An antibody Fv against a DUF3024 protein from Paenibacillus

The starting design is an antibody Fv modelled against a DUF3024 domain-containing protein from Paenibacillus, possibly just one domain of it.

Target sequence: MDDFTKKRIQKIMDHYTENAVPEHVKSQMKISYKIRGNHVTLIEERQAFQSDKWVQLPVAQFRMDEKVWKVYWQDSKGKWYYIDDIDPNEDFETQLKIVDEGHNGMFWG

Starting design: VH: QVQLVQSGAEVKKPGSSVKVSCKASGGQLMGNRVEYSWVRQAPGQGLEWMGGIIRVYGAANYAQKFQGRVTITADESTSTAYMELSSLRSEDTAVYYCARNNIKHLRDVWGQGTTVTVSS VL: DIQMTQSPSSVSTSVGDRVTITCRASQDIKKGVAWYQQKPGKAPKLLIYDANKLHSGVPSRFSGSGSGTDFTLTISTLQPEDFATYYCQQLFDTPLTFGGGTKVDIK

Numbering is sequential along each chain. Binder residues are marked VH or VL, and all others belong to the target.

CDR-L3 and VH Glu35 gather around the target's helical His24. From CDR-H3, VH Ile103 rests against Pro22 and Val25, while VH Lys104 pairs with Asp100. CDR-H1 reaches the strand residues Met29, Glu44 and Arg46.

All structures and binding effects here come from evaluating computer models, with nothing measured. Each trial is compared with the reference, the best design up to that point.

Trial 1. What does glutamine in place of VH Glu35 do, where the glutamate hydrogen-bonds to His24? Prediction: The mutation is expected to hurt, and the reference stays. The variant cannot be placed on the target reliably, so its contacts are unknown. A charged carboxylate may simply partner the histidine better than a neutral amide does.

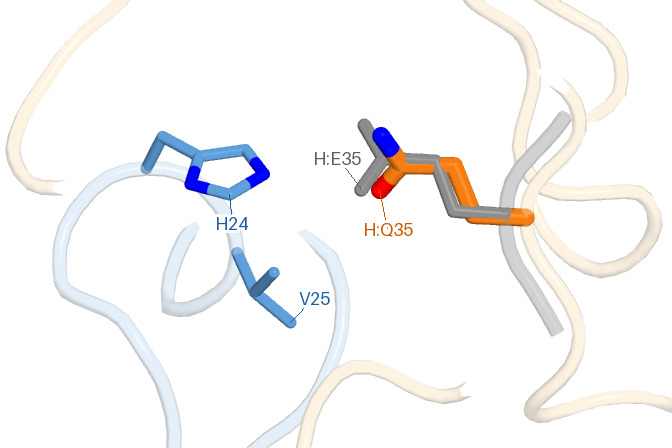
Glutamine in place of VH Glu35 near His24 and Val25, with the variant laid onto the reference pose, the old side chain gray, the new one orange and target residues blue. Here and below, any dashes link polar atoms that lie close in one sampled model; a bond that most other predictions lack is treated as absent in the text.

Trial 2. VH Arg33, in CDR-H1, lies against Met29 and Trp108 and forms a salt bridge with Glu44. How does histidine in its place fare? Prediction: It comes out ahead and becomes the reference. Histidine touches the same residues, hydrogen-bonds to Glu44 and adds hydrogen bonds to the Gly109 backbone, although VH Asn32 loses its packing against Arg46. The compact ring probably lets the loop settle against the target's C-terminus, outweighing the lost salt bridge.

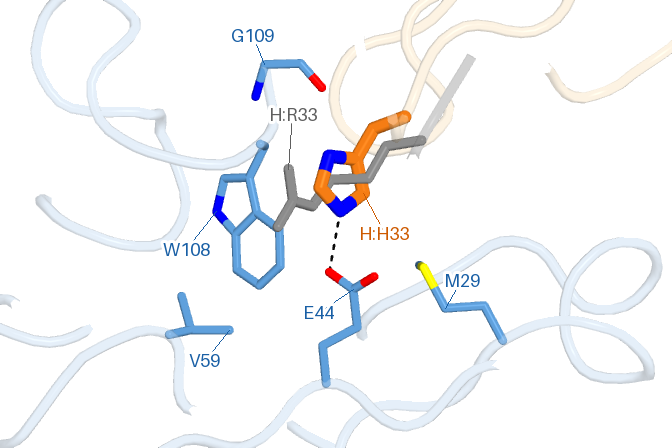
Histidine in place of VH Arg33, with Met29, Glu44, Trp108 and Gly109.

Trial 3. What follows from leucine in place of VH Ile103, which now touches Val25 and Met29? Prediction: Binding is predicted to be strongly impaired, so isoleucine stays. Leucine meets the same residues, but the pose shifts, VH His33 loses its bonds to Gly109, and VL Lys30 loses a salt bridge with Glu18. Moving the side chain's branch point may change how the whole Fv is seated.

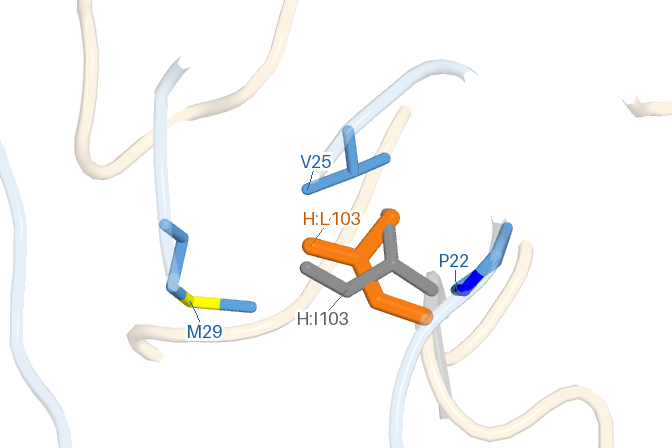
Leucine in place of VH Ile103, with Pro22, Val25 and Met29.

Trial 4. In CDR-H2, VH Tyr57 leans on Gln28. What about leucine in its place? Prediction: This is predicted to improve binding and is carried forward. Leucine keeps Gln28, reaches Arg46 and Gln47, and forms a backbone-to-backbone hydrogen bond with Gln50, which the backbone of VH Gly58 now also engages. Removing the bulky ring seems to let the two loops meet.

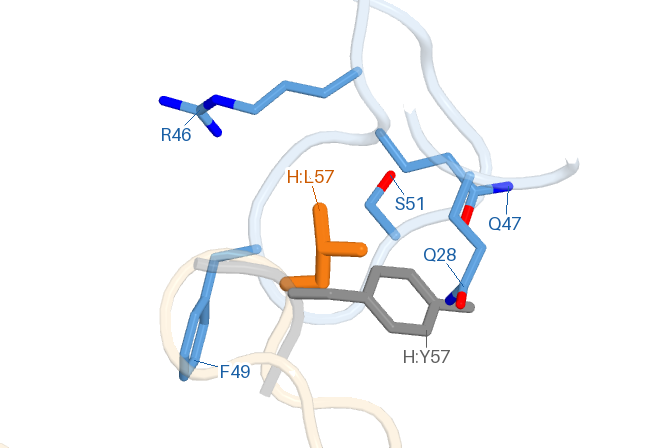
Leucine in place of VH Tyr57, with Gln28, Arg46, Gln47 and Phe49.

Trial 5. In this reference, VH Ile103 rests on Val25. How does leucine in its place do now? Prediction: It comes out behind and is dropped. Leucine spreads across Pro22, Val25 and Met29, and VH His105 gains a hydrogen bond to Asp100, but VL Thr94 leaves His24. The extra contacts do not explain the result, though shape may matter more here than reach.

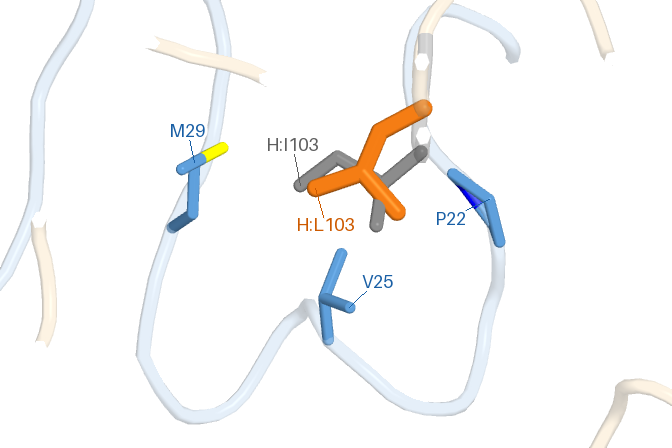
Leucine in place of VH Ile103 in the updated reference, with Pro22, Val25 and Met29.

Trial 6. VL Asp93, in CDR-L3, only grazes His24. What is the effect of serine in its place? Prediction: Expected binding is essentially unchanged, and the reference stands. Serine is just as peripheral, which suggests that the charge here contributes little.

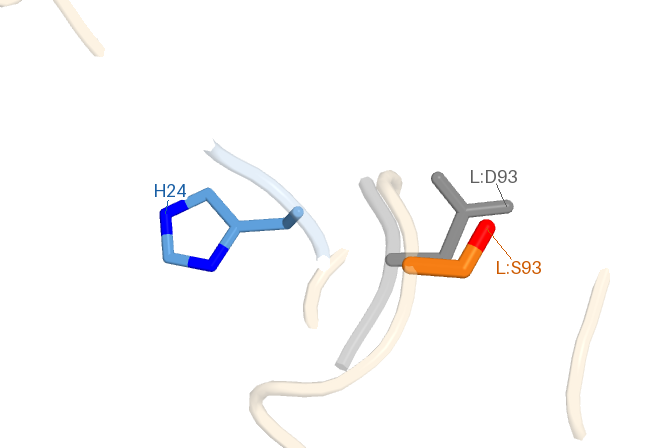
Serine in place of VL Asp93, with His24.

Trial 7. What happens with arginine in place of VH Ile103, the neighbour of Val25? Prediction: It falls far behind and is set aside. The Fv takes a different pose, in which arginine hydrogen-bonds to Gln28 and sits near the positive Arg46. A long, charged side chain probably suits the nonpolar patch poorly, and repulsion from Arg46 may add to the cost.

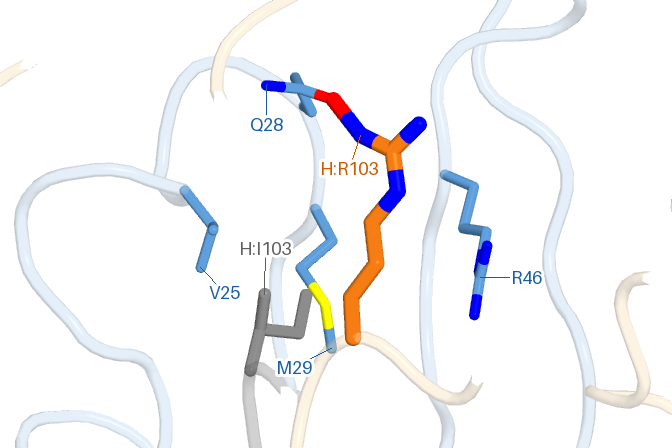
Arginine in place of VH Ile103, with Val25, Gln28, Met29 and Arg46.

Trial 8. VL Leu96 sits against His24. How does phenylalanine in its place compare? Prediction: The two come out about level, so leucine remains. The ring also meets His24, while the VL Leu91 backbone loses its hydrogen bond to that residue. VL Lys30 loses both a salt bridge with Glu23 and an unfavorable approach to Lys26. These changes may roughly cancel.

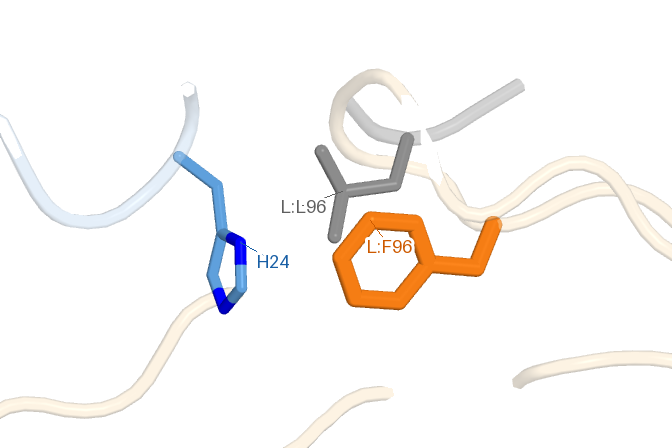
Phenylalanine in place of VL Leu96, with His24.

Trial 9. VH His105, in CDR-H3, lies against Asp100 and hydrogen-bonds to its backbone. What does valine in its place bring? Prediction: It is expected to help and joins the reference. Valine gives up those contacts and settles against Trp108. Nonpolar contact with the indole is plausibly worth more than a hydrogen bond that water can replace.

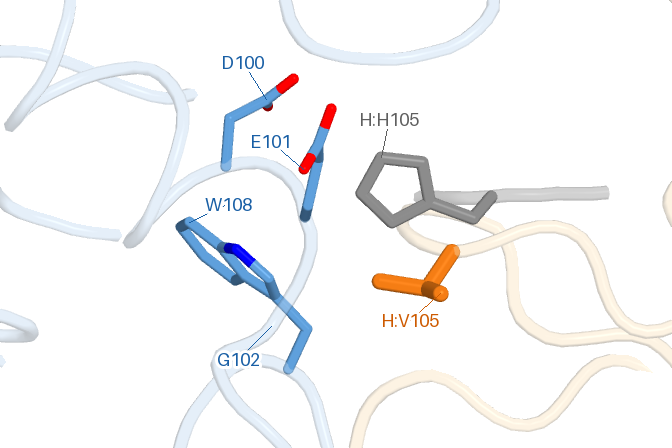
Valine in place of VH His105, with Asp100, Glu101 and Trp108.

Trial 10. What about proline in place of VL Thr94, another residue touching His24? Prediction: It makes no clear difference to computed binding, and threonine is kept. Proline preserves the contact, so neither the hydroxyl nor a more flexible backbone seems essential.

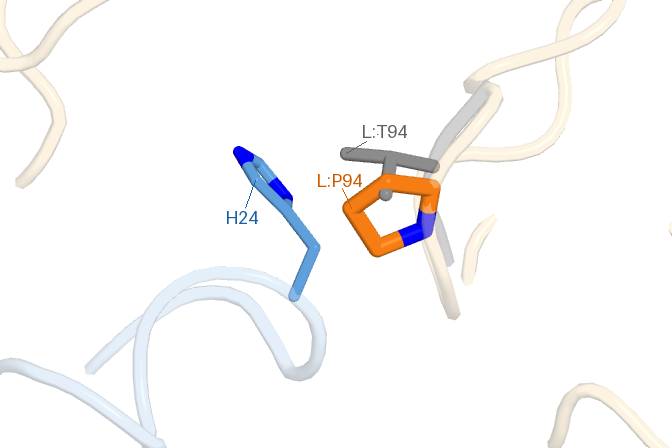
Proline in place of VL Thr94, with His24.

Trial 11. The backbone of VH Gly58 hydrogen-bonds to Gln50. How does leucine in its place fare? Prediction: This is predicted to impair binding, and glycine stays. Leucine reaches Phe49, but the bond to Gln50 goes. VH Leu57 also loses Gln47 and its own bond to Gln50, and VL Lys30 parts from Glu18. Glycine probably permits the close approach or backbone shape that the pairing with Gln50 needs.

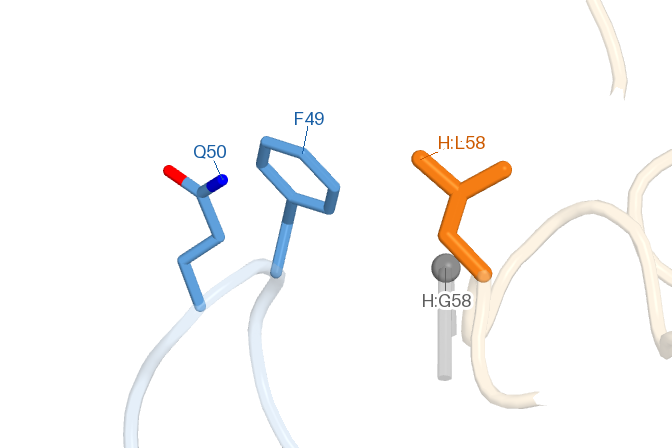
Leucine in place of VH Gly58, with Phe49 and Gln50.

Trial 12. VH Ile103 currently covers Pro22, Val25 and Met29. What comes of tyrosine in its place? Prediction: It is expected to hurt badly and is not kept. Tyrosine touches the same residues, while VL Lys30 loses its salt bridge with Glu18. That hardly accounts for so large a drop. Taken with leucine and arginine, it suggests that the patch fits isoleucine's compact shape, branched at the beta carbon.

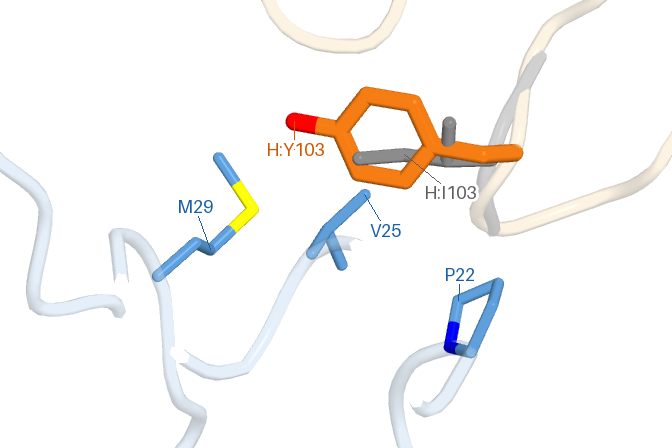
Tyrosine in place of VH Ile103, with Pro22, Val25 and Met29.

Trial 13. VH Leu57 touches Gln28, Arg46 and Gln47 and pairs with the Gln50 backbone. What does valine in its place do? Prediction: Valine comes out ahead, giving a new reference. It keeps Gln28 and the Gln50 pairing but releases Arg46 and Gln47. The VH Ala59 backbone gains a hydrogen bond to Gln28, while VH Ile103 leaves Pro22. From tyrosine to leucine to valine, less bulk seems to let CDR-H2 fit more closely.

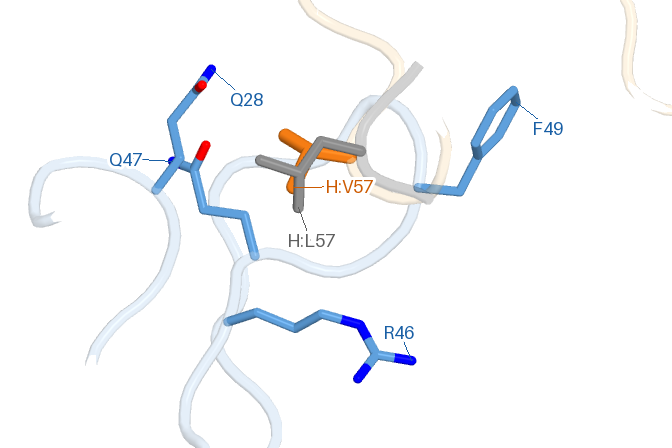
Valine in place of VH Leu57, with Gln28, Arg46, Gln47 and Phe49.

Trial 14. Next door, VH Val56 rests against Arg46. What is the effect of isoleucine in its place? Prediction: Modelled binding holds about steady, and valine is retained. Isoleucine makes the same contact and shares valine's beta branch, so its extra carbon appears to be tolerated without adding anything.

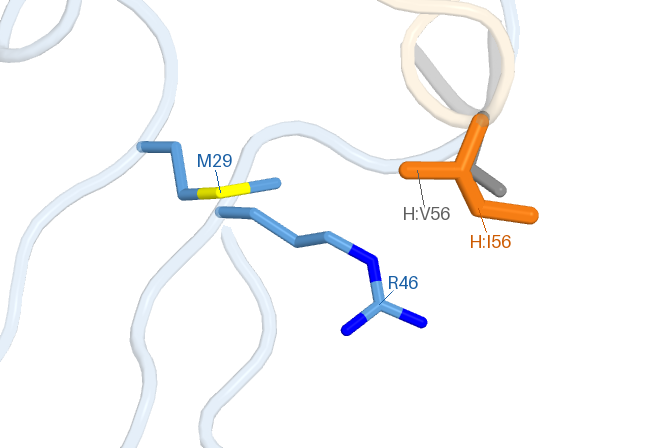
Isoleucine in place of VH Val56, with Met29 and Arg46.

Trial 15. VH Lys104 hydrogen-bonds to Tyr16 and the Ala20 backbone, forms a salt bridge with Asp100 and lies along Trp108. How does arginine in its place compare? Prediction: It comes out behind, so lysine stays. Arginine keeps the salt bridge and Trp108 and bonds to the Asp100 backbone, but loses Tyr16 and Ala20. VH Asn32 and VH His33 also lose their bonds to Gly109. Lysine's small ammonium tip likely fits among these partners better than a broad guanidinium group.

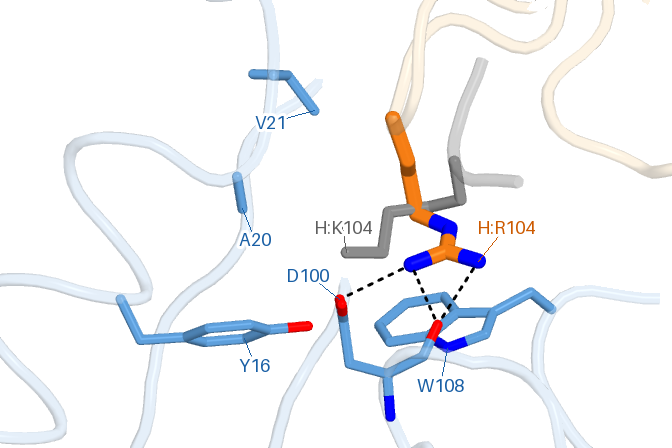
Arginine in place of VH Lys104, with Tyr16, Ala20, Asp100 and Trp108.

Trial 16. What follows from leucine in place of VH Val56, which touches Arg46? Prediction: The mutation is predicted to impair binding severely, and the reference stands. Leucine adds Met29 to the Arg46 contact, but VH Gly58 loses its hydrogen bond to Gln50. Since isoleucine is equally large and is tolerated, the likely cause is the missing beta branch, which may help hold the loop's shape.

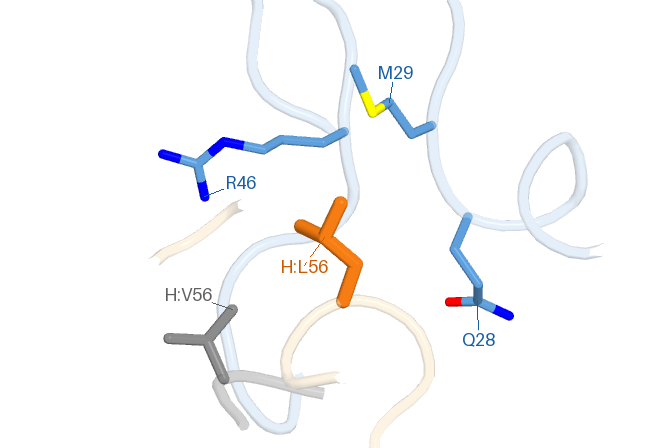
Leucine in place of VH Val56, with Gln28, Met29 and Arg46, and the reference laid onto the new pose.

The best design overall comes from trial 13, with histidine in place of VH Arg33, valine in place of VH Tyr57 and valine in place of VH His105. It comes out far ahead of the start in the prediction, and its interface is modelled with confidence.

Final design: VH: QVQLVQSGAEVKKPGSSVKVSCKASGGQLMGNHVEYSWVRQAPGQGLEWMGGIIRVVGAANYAQKFQGRVTITADESTSTAYMELSSLRSEDTAVYYCARNNIKVLRDVWGQGTTVTVSS VL: DIQMTQSPSSVSTSVGDRVTITCRASQDIKKGVAWYQQKPGKAPKLLIYDANKLHSGVPSRFSGSGSGTDFTLTISTLQPEDFATYYCQQLFDTPLTFGGGTKVDIK

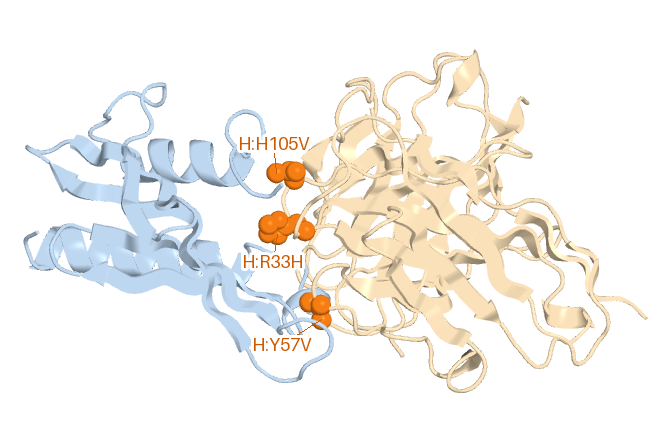
The whole final complex, with the target pale blue, the binder pale orange and the side chains that differ from the start as orange spheres.

What does this target want from a binder? Around Trp108, the predictions favor histidine at VH 33 to reach Glu44 and Gly109, lysine at VH 104 to link Tyr16, Ala20 and Asp100, and a small nonpolar valine at VH 105. They favor isoleucine at VH 103 against Val25, and glutamate at VH 35 for His24. CDR-L3 also holds His24 through backbone hydrogen bonds, and the mutations tried at VL 93, 94 and 96 matter little. In CDR-H2 they favor a beta-branched residue at VH 56, valine at VH 57 and glycine at VH 58, leaving the backbone free to bond with Gln28 and Gln50.

The predictions argue against leucine, tyrosine or arginine at VH 103, leucine at VH 56 or 58, glutamine at VH 35 and arginine at VH 104. Extra side-chain contact appears to be a poor trade when it costs backbone hydrogen bonds to Gln50 or Gly109.